# Substitutions in an antibody Fv directed at bacterial serine acetyltransferase

The target is a bacterial serine acetyltransferase: MNVYKWYKVSRVLYEWKIPFIPGFITYLIRFIFGCYIPFSARIGKRTTLGYGGLGIVIHRRAIIGDNCIINAGVTIGGTSKKNNVPKLGDKVYVGTGAKILGPVSIGNNVVIGANAVVLKDIPDNCMVVGIPAKIVKTDINIDNYL

The starting Fv, numbered sequentially along each of its heavy (HC) and light (LC) chains, is: VH: QVQLQESGPGLVAPSQSLSITCTVSGFSLTSYRVNWVRQPPGKGLEWLGMIYDTGYIAYNSALKSRLSISKDNSKSQVFLKMNSLHTDDTARYYCARQVINITDYWGQGTTLTVSS VL: DIVLTQSPASLSASVGETVTITCRASGNILGLIAWYQQKQGKSPQLLVYYNHKLFDGVPSRFSGSGSGTQYSLKINSLQPEDFGSYYCQHTYDLPTTFGGGTKLEIK

The predicted pose of the binder on its target:
């Protein structure tokens, strides 16, 4: 059973309003897989948590679309303010070690380079790299970069 | 159909407070951002602030001390409040929908006149 | 803050002419610019976003171009309904800002 399936079980139990068990599963995920993938985050269908989720940290209120690839060591986090959470669209590739921080929206069909630090909104169909992340290509076909 | 409609008091005295309501239809406030923009008579557009789908709020720093933006997702309403009005605040006030960084639909606007 | 300087401030042209409105940014905005049309007494209407993409229902005689700090909106073969005011806006960073506007008048 992969880490996404563990998360999905915790999410389903949370949606059924089962107390305590979703949080316990989130704790077990951290212990077993070395990642923080909370039940309260919304993670879409067919989204891959790379290398068994190793080193991935996802904000409790983060929203991640369908068909994404979230590689090892990625942080999808907010700032200290409660409503400061990131939101990712569909078909987003997040390279190893990238950081997506703050109240940013990432569009559909986006490539985020390894170790990039994303602090601003990213339009659909873009490739971004660097620290801070900058758009280096527009109008990409994401299938060319997978 | 996506629609935004502003409603406000029309005429307000200086030093008093403004409250404008933006009522939206055809989309959910949990999925889209809403901007507030004003336009003084015969002049250009000035961004006032934005409320995110998540509830995060960004303000124009020049006006931040006087502005308050909030929303009620269940009523499909976004609220703009501004204190300590000056005659310079006379303008048409718009709410506008935003997807990521695209502002695609605007309300018709409501005119505020600040006069004794 | 990024400041947009729009020129010309006003422009007179005849139906059938081609006009170009320019928008200069105080810093690189990476093509994250939108263009709006505002007719007298009406709200702004989105024409172009992401520099070159036409919003739904916008005629193909409108086009955006540019890169870095220099951007333009081109209107080919002006029609009577094209007269009004035009604004550029950057969406690169907060605060988002608008250009000062260009009033397009019938000659």
């Amino acid at each position: 059973m992969n880490v996404y399936k563990w998360y999905k079980v915790s999410r389903v139990l949370y949606e059924w309003k089962i107390p305590f068990i979703p949080g316990f599963i989130t704790y077990l995920i951290r212990f077993i897989f070395g990642c923080y993938i909370p039940f309260s985050a919304r993670i879409g269908k067919r989204t891959t948590l790379g290398y068994g989720g190793l080193g991935i940290v996802i904000h409790r209120r983060a929203i991640i679309g369908d068909n994404c690839i979230i590689n090892a060591g990625v942080t999808i986090g907010g700032t200290s303010k409660k409503n400061n959470v990131p939101k990712l669209g569909d078909k987003v590739y997040v390279g190893t070690g990238a950081k997506i921080l703050g109240p940013v929206s990432i569009g559909n069909n986006v490539v985020i380079g390894a170790n990039a630090v994303v602090l601003k909104d990213i339009p659909d169909n873009c490739m971004v790299v660097g620290i801070p992340a900058k758009i280096v290509k527009t109008d990409i076909n994401i299938d060319n970069y997978l | 159909q996506v629609q935004l409609q502003e409603s406000g008091p029309g005429l307000v005295a200086p030093s008093q407070s403004l409250s404008i309501t933006c009522t939206v239809s055809g989309f959910s406030l949990t999925s889209y951002r809403v901007n507030w923009v004003r336009q003084p008579p015969g002049k250009g557009l000035e961004w006032l602030g934005m409320i995110y789908d998540t509830g995060y709020i960004a303000y124009n720093s020049a006006l931040k001390s006087r502005l308050s933006i909030s929303k009620d997702n269940s009523k499909s309403q976004v609220f703009l409040k501004m204190n300590s009005l000056h005659t310079d605040d006379t303008a048409r006030y718009y709410c506008a929908r935003q997807v990521i960084n695209i502002t695609d639909y605007w309300g018709q606007g409501t005119t505020l006149t600040v006069s004794s | 803050d990024i400041v947009l300087t729009q020129s010309p401030a006003s422009l007179s042209a005849s139906v059938g002419e081609t006009v170009t409105i320019t928008c200069r940014a105080s810093g690189n905005i990476l093509g994250l610019i939108a263009w709006y049309q505002q007719k007298q007494g009406k709200s702004p209407q989105l024409l172009v976003y992401y520099n070159h993409k036409l919003f739904d229902g916008v005629p193909s005689r409108f086009s955006g171009s540019g890169s870095g700090t220099q951007y333009s909106l081109k209107i080919n073969s002006l029609q009577p309904e094209d007269f009004g005011s035009y604004y550029c806006q950057h969406t690169y960073d907060l605060p988002t800002t608008f250009g000062g506007g260009t009033k397009l008048e019938i000659k």

All structures are computed, and every statement about binding rests on a prediction for the interface, not on a measurement.

(1) The starting design is the first reference and receives HC Tyr56Arg/Ile100Tyr. Tyr56 lies against target Asn83, Asn84 and Pro103, and Ile100 against target Ser105 and Asp121. The variant is predicted to bind far more weakly and cannot be placed reliably. Losing the aromatic face at 56 or adding bulk at 100 could be responsible.

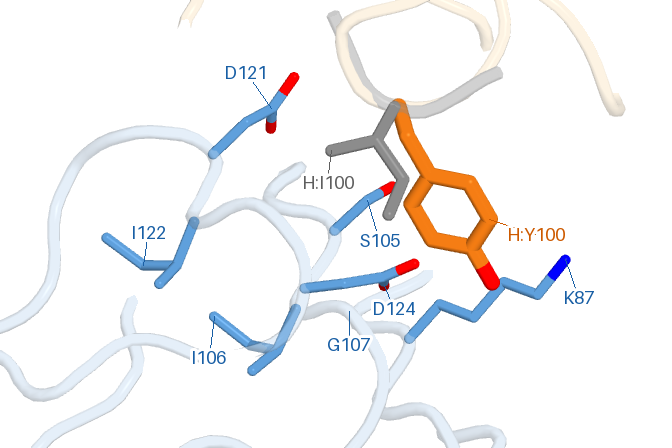
HC Ile100Tyr is shown near target Ser105, Ile106 and Asp121, with the old side chain gray, the new one orange and target residues blue. Throughout, dashed lines are the polar contacts of just the one model drawn; the description keeps to bonds found in a majority of the models.

(2) HC Tyr52Gly/LC Lys53Val replaces a ring resting on target Pro103 and a lysine salt-bridged to target Asp139. Together the substitutions are predicted to destabilize the complex greatly. The resulting pose is uncertain, but neither replacement can reproduce the original interaction, so either may contribute.

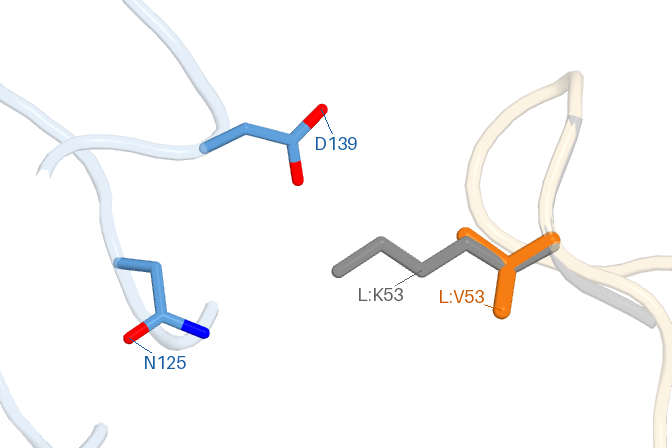
LC Lys53Val is overlaid on the reference pose near target Asn125 and Asp139.

(3) LC Tyr92Arg alters a residue that hydrogen-bonds to target Lys120. Much weaker binding is predicted, with no dependable pose. In this background, a positive charge beside the lysine may be poorly compensated.

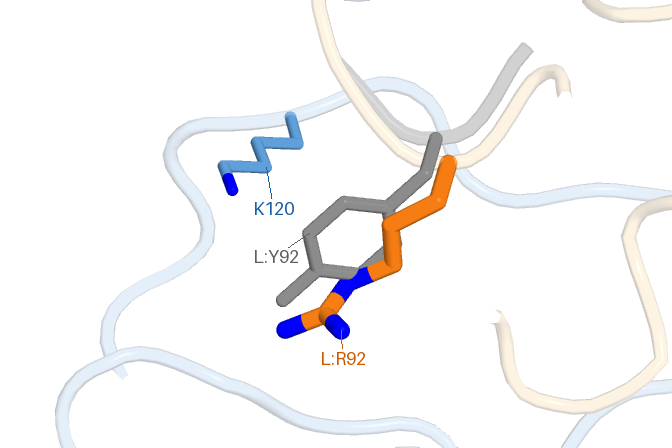
LC Tyr92Arg is shown beside target Lys120.

(4) In HC Asn101Gly/LC Leu30Glu, the original residues only graze target Pro123 and Ile135, respectively. This variant is predicted to bind more tightly and becomes the reference. Glu30 lies against target Lys134, forms a salt bridge with it and hydrogen-bonds to the Ile135 backbone, while Gly101 makes no lasting contact. Elsewhere, HC Tyr56 loses its packing with target Asn84, HC Ile100 that with Asp121, and LC Asp93 its salt bridge to Lys120. The glutamate's contacts offer a plausible explanation, although its effect is not separated from that of the glycine.

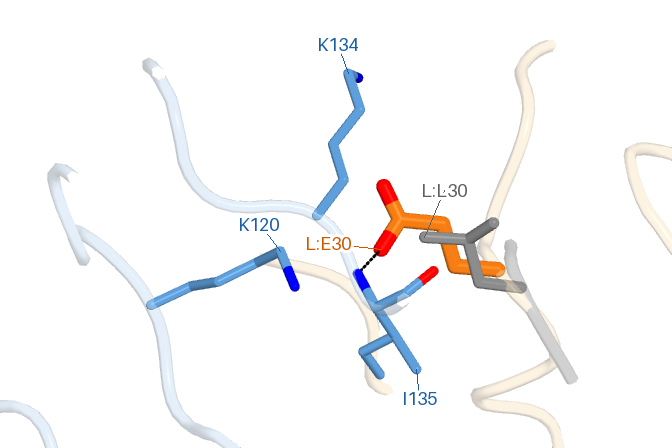
LC Leu30Glu is shown with target Lys120, Lys134 and Ile135.

(5) LC Glu30Asp shortens the side chain that engages target Lys134 and Ile135 while keeping its charge. The substitution is predicted to destabilize the complex. Asp30 merely brushes both residues, without the salt bridge or hydrogen bond, which suggests that the carboxylate needs the reach of glutamate's extra methylene.

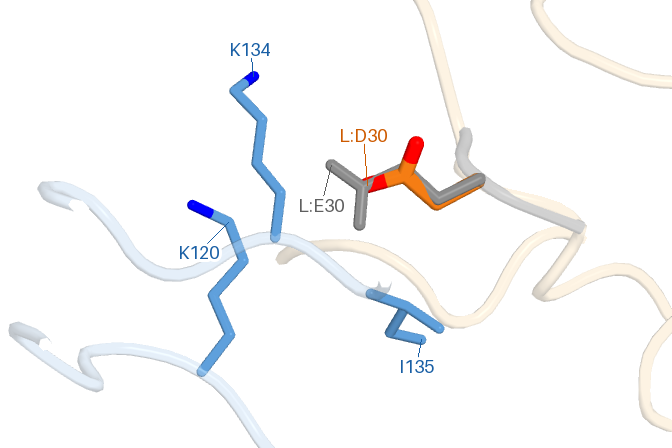
LC Glu30Asp is shown with target Lys120, Lys134 and Ile135.

(6) LC Leu32Glu exchanges a leucine nestled against target Pro123 and Ile135. The variant is predicted to bind far more weakly, and its position on the target is unresolved. A carboxylate is costly to strip of water and probably suits this nonpolar patch poorly.

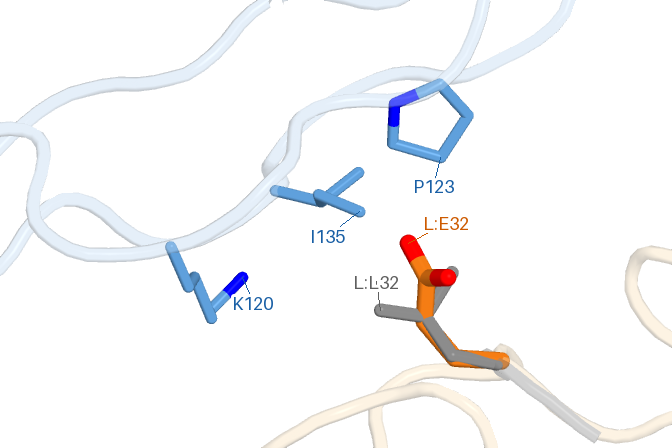
LC Leu32Glu is overlaid on the reference pose near target Lys120, Pro123 and Ile135.

(7) HC Asp53Asn/Tyr56Lys changes the salt-bridge partner of target Lys87 and the ring covering target Asn83 and Pro103. A large destabilization is predicted, and no reliable pose emerges. Neutralizing the acid and trading the ring for a cation both make this loop more positive near a target lysine, which may compound the loss of packing.

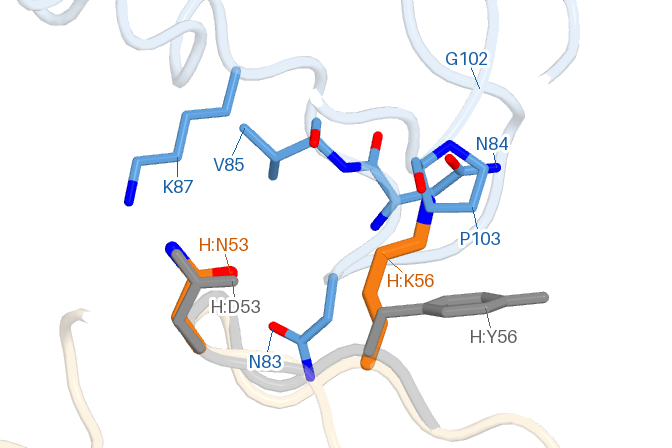
HC Asp53Asn/Tyr56Lys is overlaid on the reference pose near target Asn83, Lys87 and Pro103.

(8) HC Tyr52Ser changes only the residue that rests on target Pro103. Predicted binding is much weaker, with no well-defined arrangement of the partners. Aromatic rings pack favorably against proline, and serine, like glycine in round 2, presumably leaves that surface uncovered.

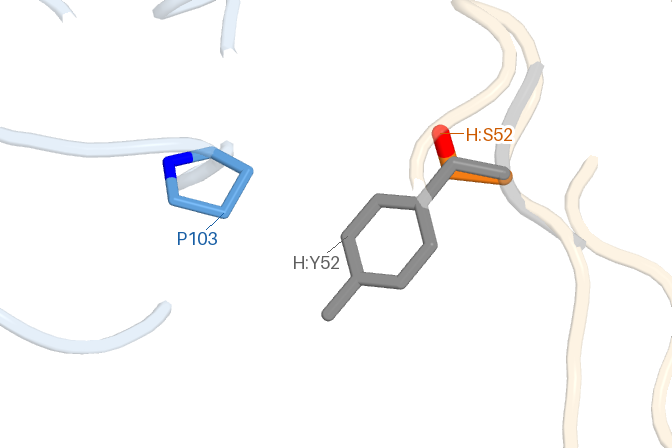
HC Tyr52Ser is overlaid on the reference pose beside target Pro103.

(9) This round introduces HC Tyr52Asp/Thr54Tyr/Gly55Tyr. In the reference, Tyr52 meets target Pro103, Thr54 meets Val85, and Gly55 skims Asn83. The combination is predicted to destabilize the complex severely, and its contacts cannot be assigned. Removing the ring at 52 might suffice, given round 8, although the new tyrosines could also crowd the loop.

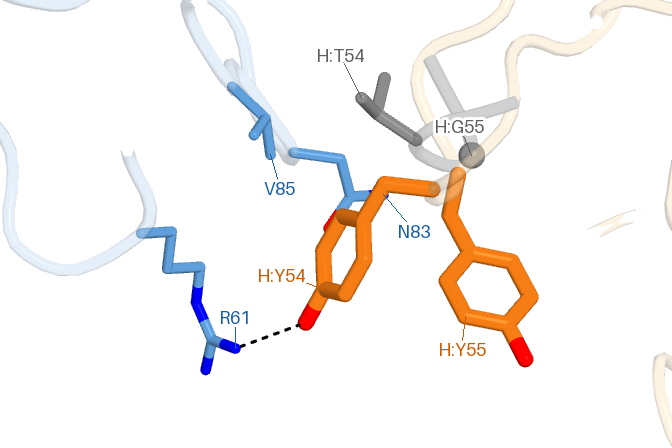
HC Thr54Tyr/Gly55Tyr is shown with target Arg61, Asn83 and Val85.

(10) HC Gly55Thr/Tyr56Asn is combined with LC Tyr50Val. Gly55 lies at the edge of target Asn83, Tyr56 covers Asn83 and Pro103, and Tyr50 rests on Pro123. The variant is predicted to bind far more weakly and has no trustworthy pose. Smaller side chains probably sacrifice packing on the prolines, and threonine may restrict a backbone that glycine leaves free.

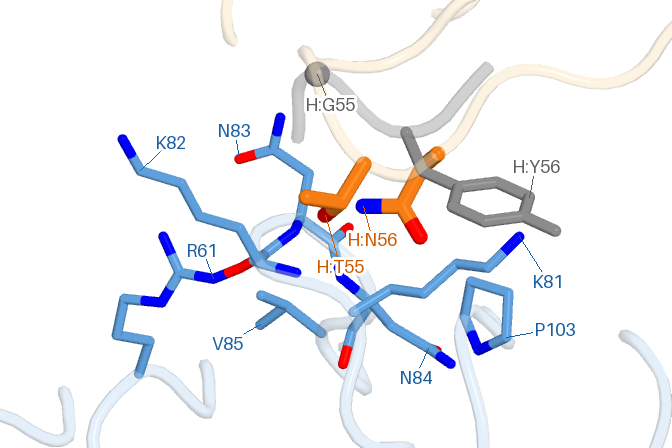
HC Gly55Thr/Tyr56Asn is overlaid on the reference pose near target Asn83, Asn84 and Pro103.

(11) HC Tyr52Phe accompanies LC Glu30Arg/Tyr50Leu. The tyrosines contact target Pro103 and Pro123, respectively, and Glu30 engages target Lys134 and Ile135. The complex is predicted to be much less stable, and its geometry is uncertain. Charge reversal beside Lys134 is a plausible cause, but the round cannot show whether phenylalanine or leucine would be tolerated alone.

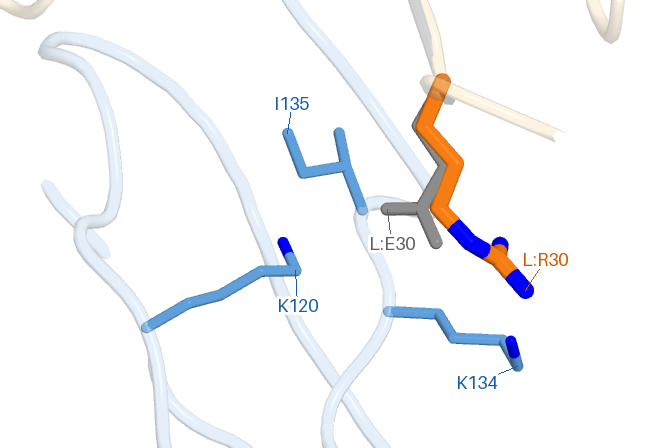
LC Glu30Arg is overlaid on the reference pose near target Lys120, Lys134 and Ile135.

(12) HC Arg33Trp/LC Tyr92Thr replaces an arginine that hydrogen-bonds to target Ser105 and pairs with Asp121, along with a tyrosine lying against target Lys120. Far weaker binding is predicted, without a settled pose. Tryptophan cannot maintain the salt bridge and threonine offers less surface than tyrosine, so both may matter.

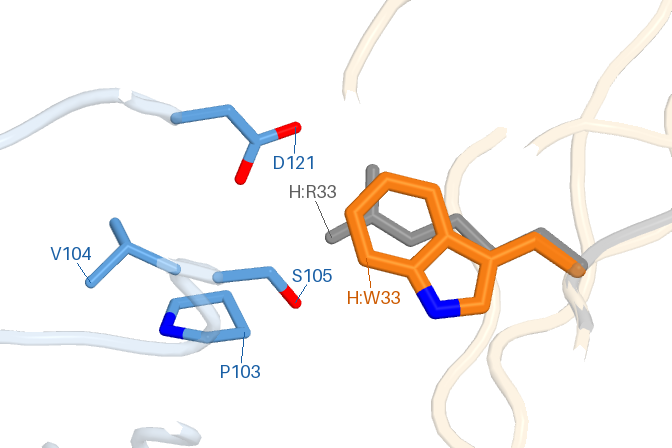
HC Arg33Trp is overlaid on the reference pose near target Pro103, Ser105 and Asp121.

(13) LC His52Lys alters a residue in marginal contact with target Asp139. Predicted binding is essentially unchanged, and the substitution is not retained. Lys52 finds no persistent partner, suggesting that an opposite charge nearby is not enough to produce a useful salt bridge.

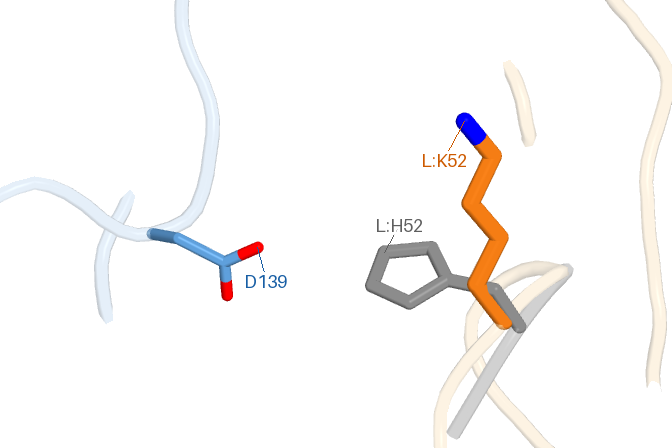
LC His52Lys is shown with target Asp139.

(14) LC Tyr92Arg is now made in the reference from round 4, where Tyr92 leans on target Lys120. The substitution is predicted to stabilize the complex and is carried forward. Arg92 lies along Lys120 despite their like charges and hydrogen-bonds to the backbone of target Asp121, while LC Asp93 regains its salt bridge to Lys120. Only HC Asn101Gly/LC Leu30Glu distinguishes this variant from that of round 3. Glu30 may offset the added positive charge, or the pair may shift the loops so that arginine reaches the target backbone.

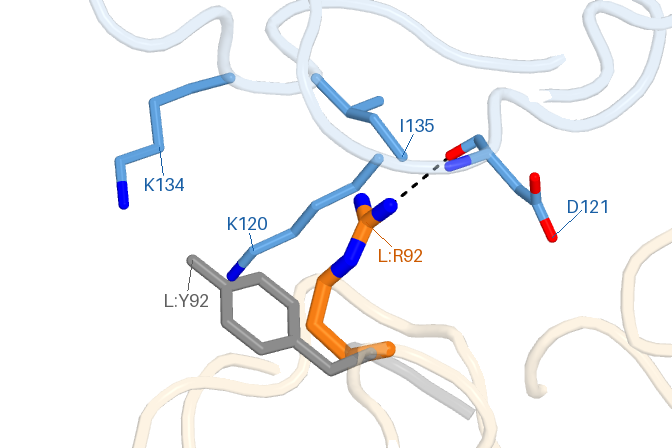
LC Tyr92Arg is shown with target Lys120, Asp121, Lys134 and Ile135.

(15) HC Ser31Lys/Val99Pro/Ile102Arg changes a serine that grazes target Lys87 and two residues without sustained target contact. Tighter binding is predicted, making this the new reference. Lys31 still only grazes Lys87, Pro99 has no regular partner, and Arg102 just reaches target Asp124. LC Tyr50, however, gains hydrogen bonds to the side chain and backbone of Asp124, and HC Tyr56 again meets target Asn84. Meanwhile, HC Arg33 loses its hydrogen bond to target Ser105, and LC Leu32 its packing with Ile135. The benefit seems indirect, perhaps through reshaping of the third HC binding loop, and cannot be assigned to one substitution.

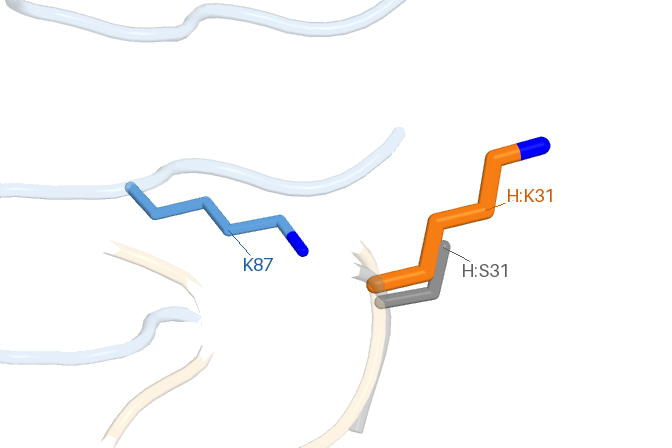
HC Ser31Lys is shown with target Lys87.

(16) HC Arg33Asn replaces the salt-bridge partner of target Asp121. This single substitution is predicted to destabilize the complex greatly. Asn33 holds no stable contact, and LC Tyr50 loses its packing and side-chain hydrogen bond with target Asp124. The long, charged arginine appears to anchor the Fv in a position that also supports contacts elsewhere.

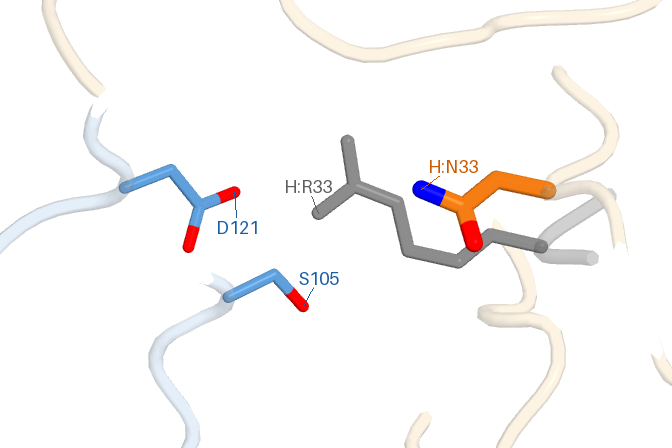
HC Arg33Asn is shown with target Ser105 and Asp121.

(17) HC Ala58Asp is combined with LC Ile33Val/Arg92Tyr. Neither Ala58 nor Ile33 consistently touches the target, whereas Arg92 contacts target Lys120 and the Asp121 backbone. The variant is predicted to bind far more weakly, so the reference stands. Tyr92 still lies against Lys120 but lacks the backbone hydrogen bond, and Asp58 and Val33 make no sustained contact. Loss of that bond is consistent with round 14, although indirect effects of the other substitutions cannot be excluded.

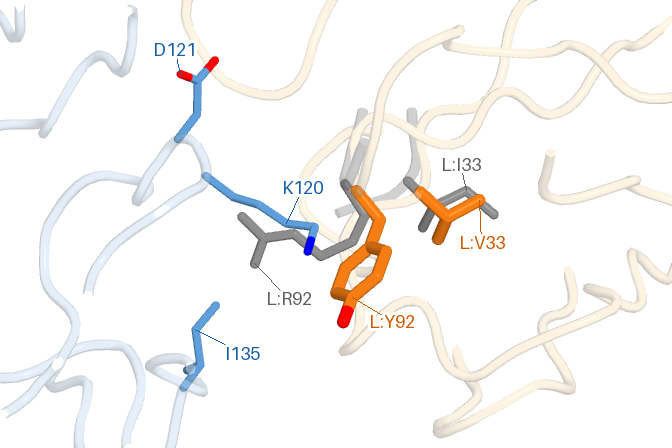
LC Ile33Val/Arg92Tyr is shown with target Lys120, Asp121 and Ile135.

The best design is the reference from round 15, which carries HC Ser31Lys/Val99Pro/Asn101Gly/Ile102Arg and LC Leu30Glu/Tyr92Arg. Its interface is modelled with confidence, and it is predicted to bind far more tightly than the starting Fv.

Its sequence is: VH: QVQLQESGPGLVAPSQSLSITCTVSGFSLTKYRVNWVRQPPGKGLEWLGMIYDTGYIAYNSALKSRLSISKDNSKSQVFLKMNSLHTDDTARYYCARQPIGRTDYWGQGTTLTVSS VL: DIVLTQSPASLSASVGETVTITCRASGNIEGLIAWYQQKQGKSPQLLVYYNHKLFDGVPSRFSGSGSGTQYSLKINSLQPEDFGSYYCQHTRDLPTTFGGGTKLEIK

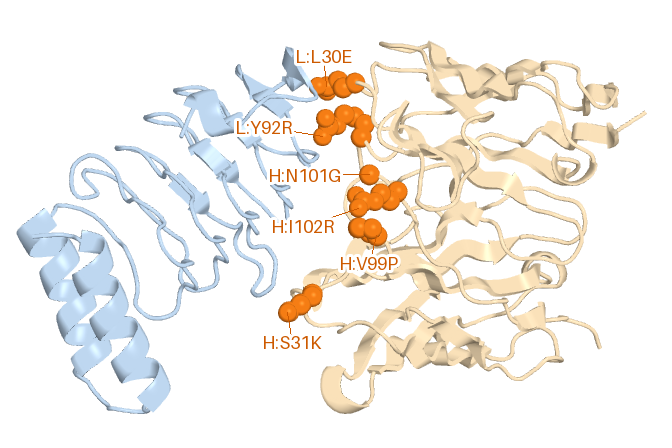
The whole final complex is shown with the target pale blue, the binder pale orange and side chains that differ from the start as orange spheres.

Against this target, the predictions favor charge pairs combined with aromatic packing on prolines. Single substitutions give the clearest support for arginine at HC 33 opposite target Asp121, tyrosine at HC 52 on Pro103, and nonpolar leucine at LC 32 beside Pro123. At LC 30, glutamate is preferred to aspartate and reaches the backbone of target Ile135, although its salt bridge to Lys134 is not among the final contacts. Arginine at LC 92 reaches the Asp121 backbone, but is favored only once LC Glu30 and HC Gly101 are present.

The final model also pairs HC Asp53 with target Lys87 and LC Asp93 with Lys120. It sets HC Thr54 against target Asn83 and Val85, HC Tyr56 against Asn83, Asn84 and Pro103, HC Ile100 against Ser105, Ile106 and Pro123, and LC Tyr50 against Pro123 and Asp124. None of these binder residues is tested alone, and HC Lys31, Pro99 and Arg102 are likewise favored only as a group. The predictions argue against replacing the proline-facing tyrosines with small or charged residues, placing an acid on the nonpolar patch, and shortening, neutralizing or reversing the charged side chains that reach the target.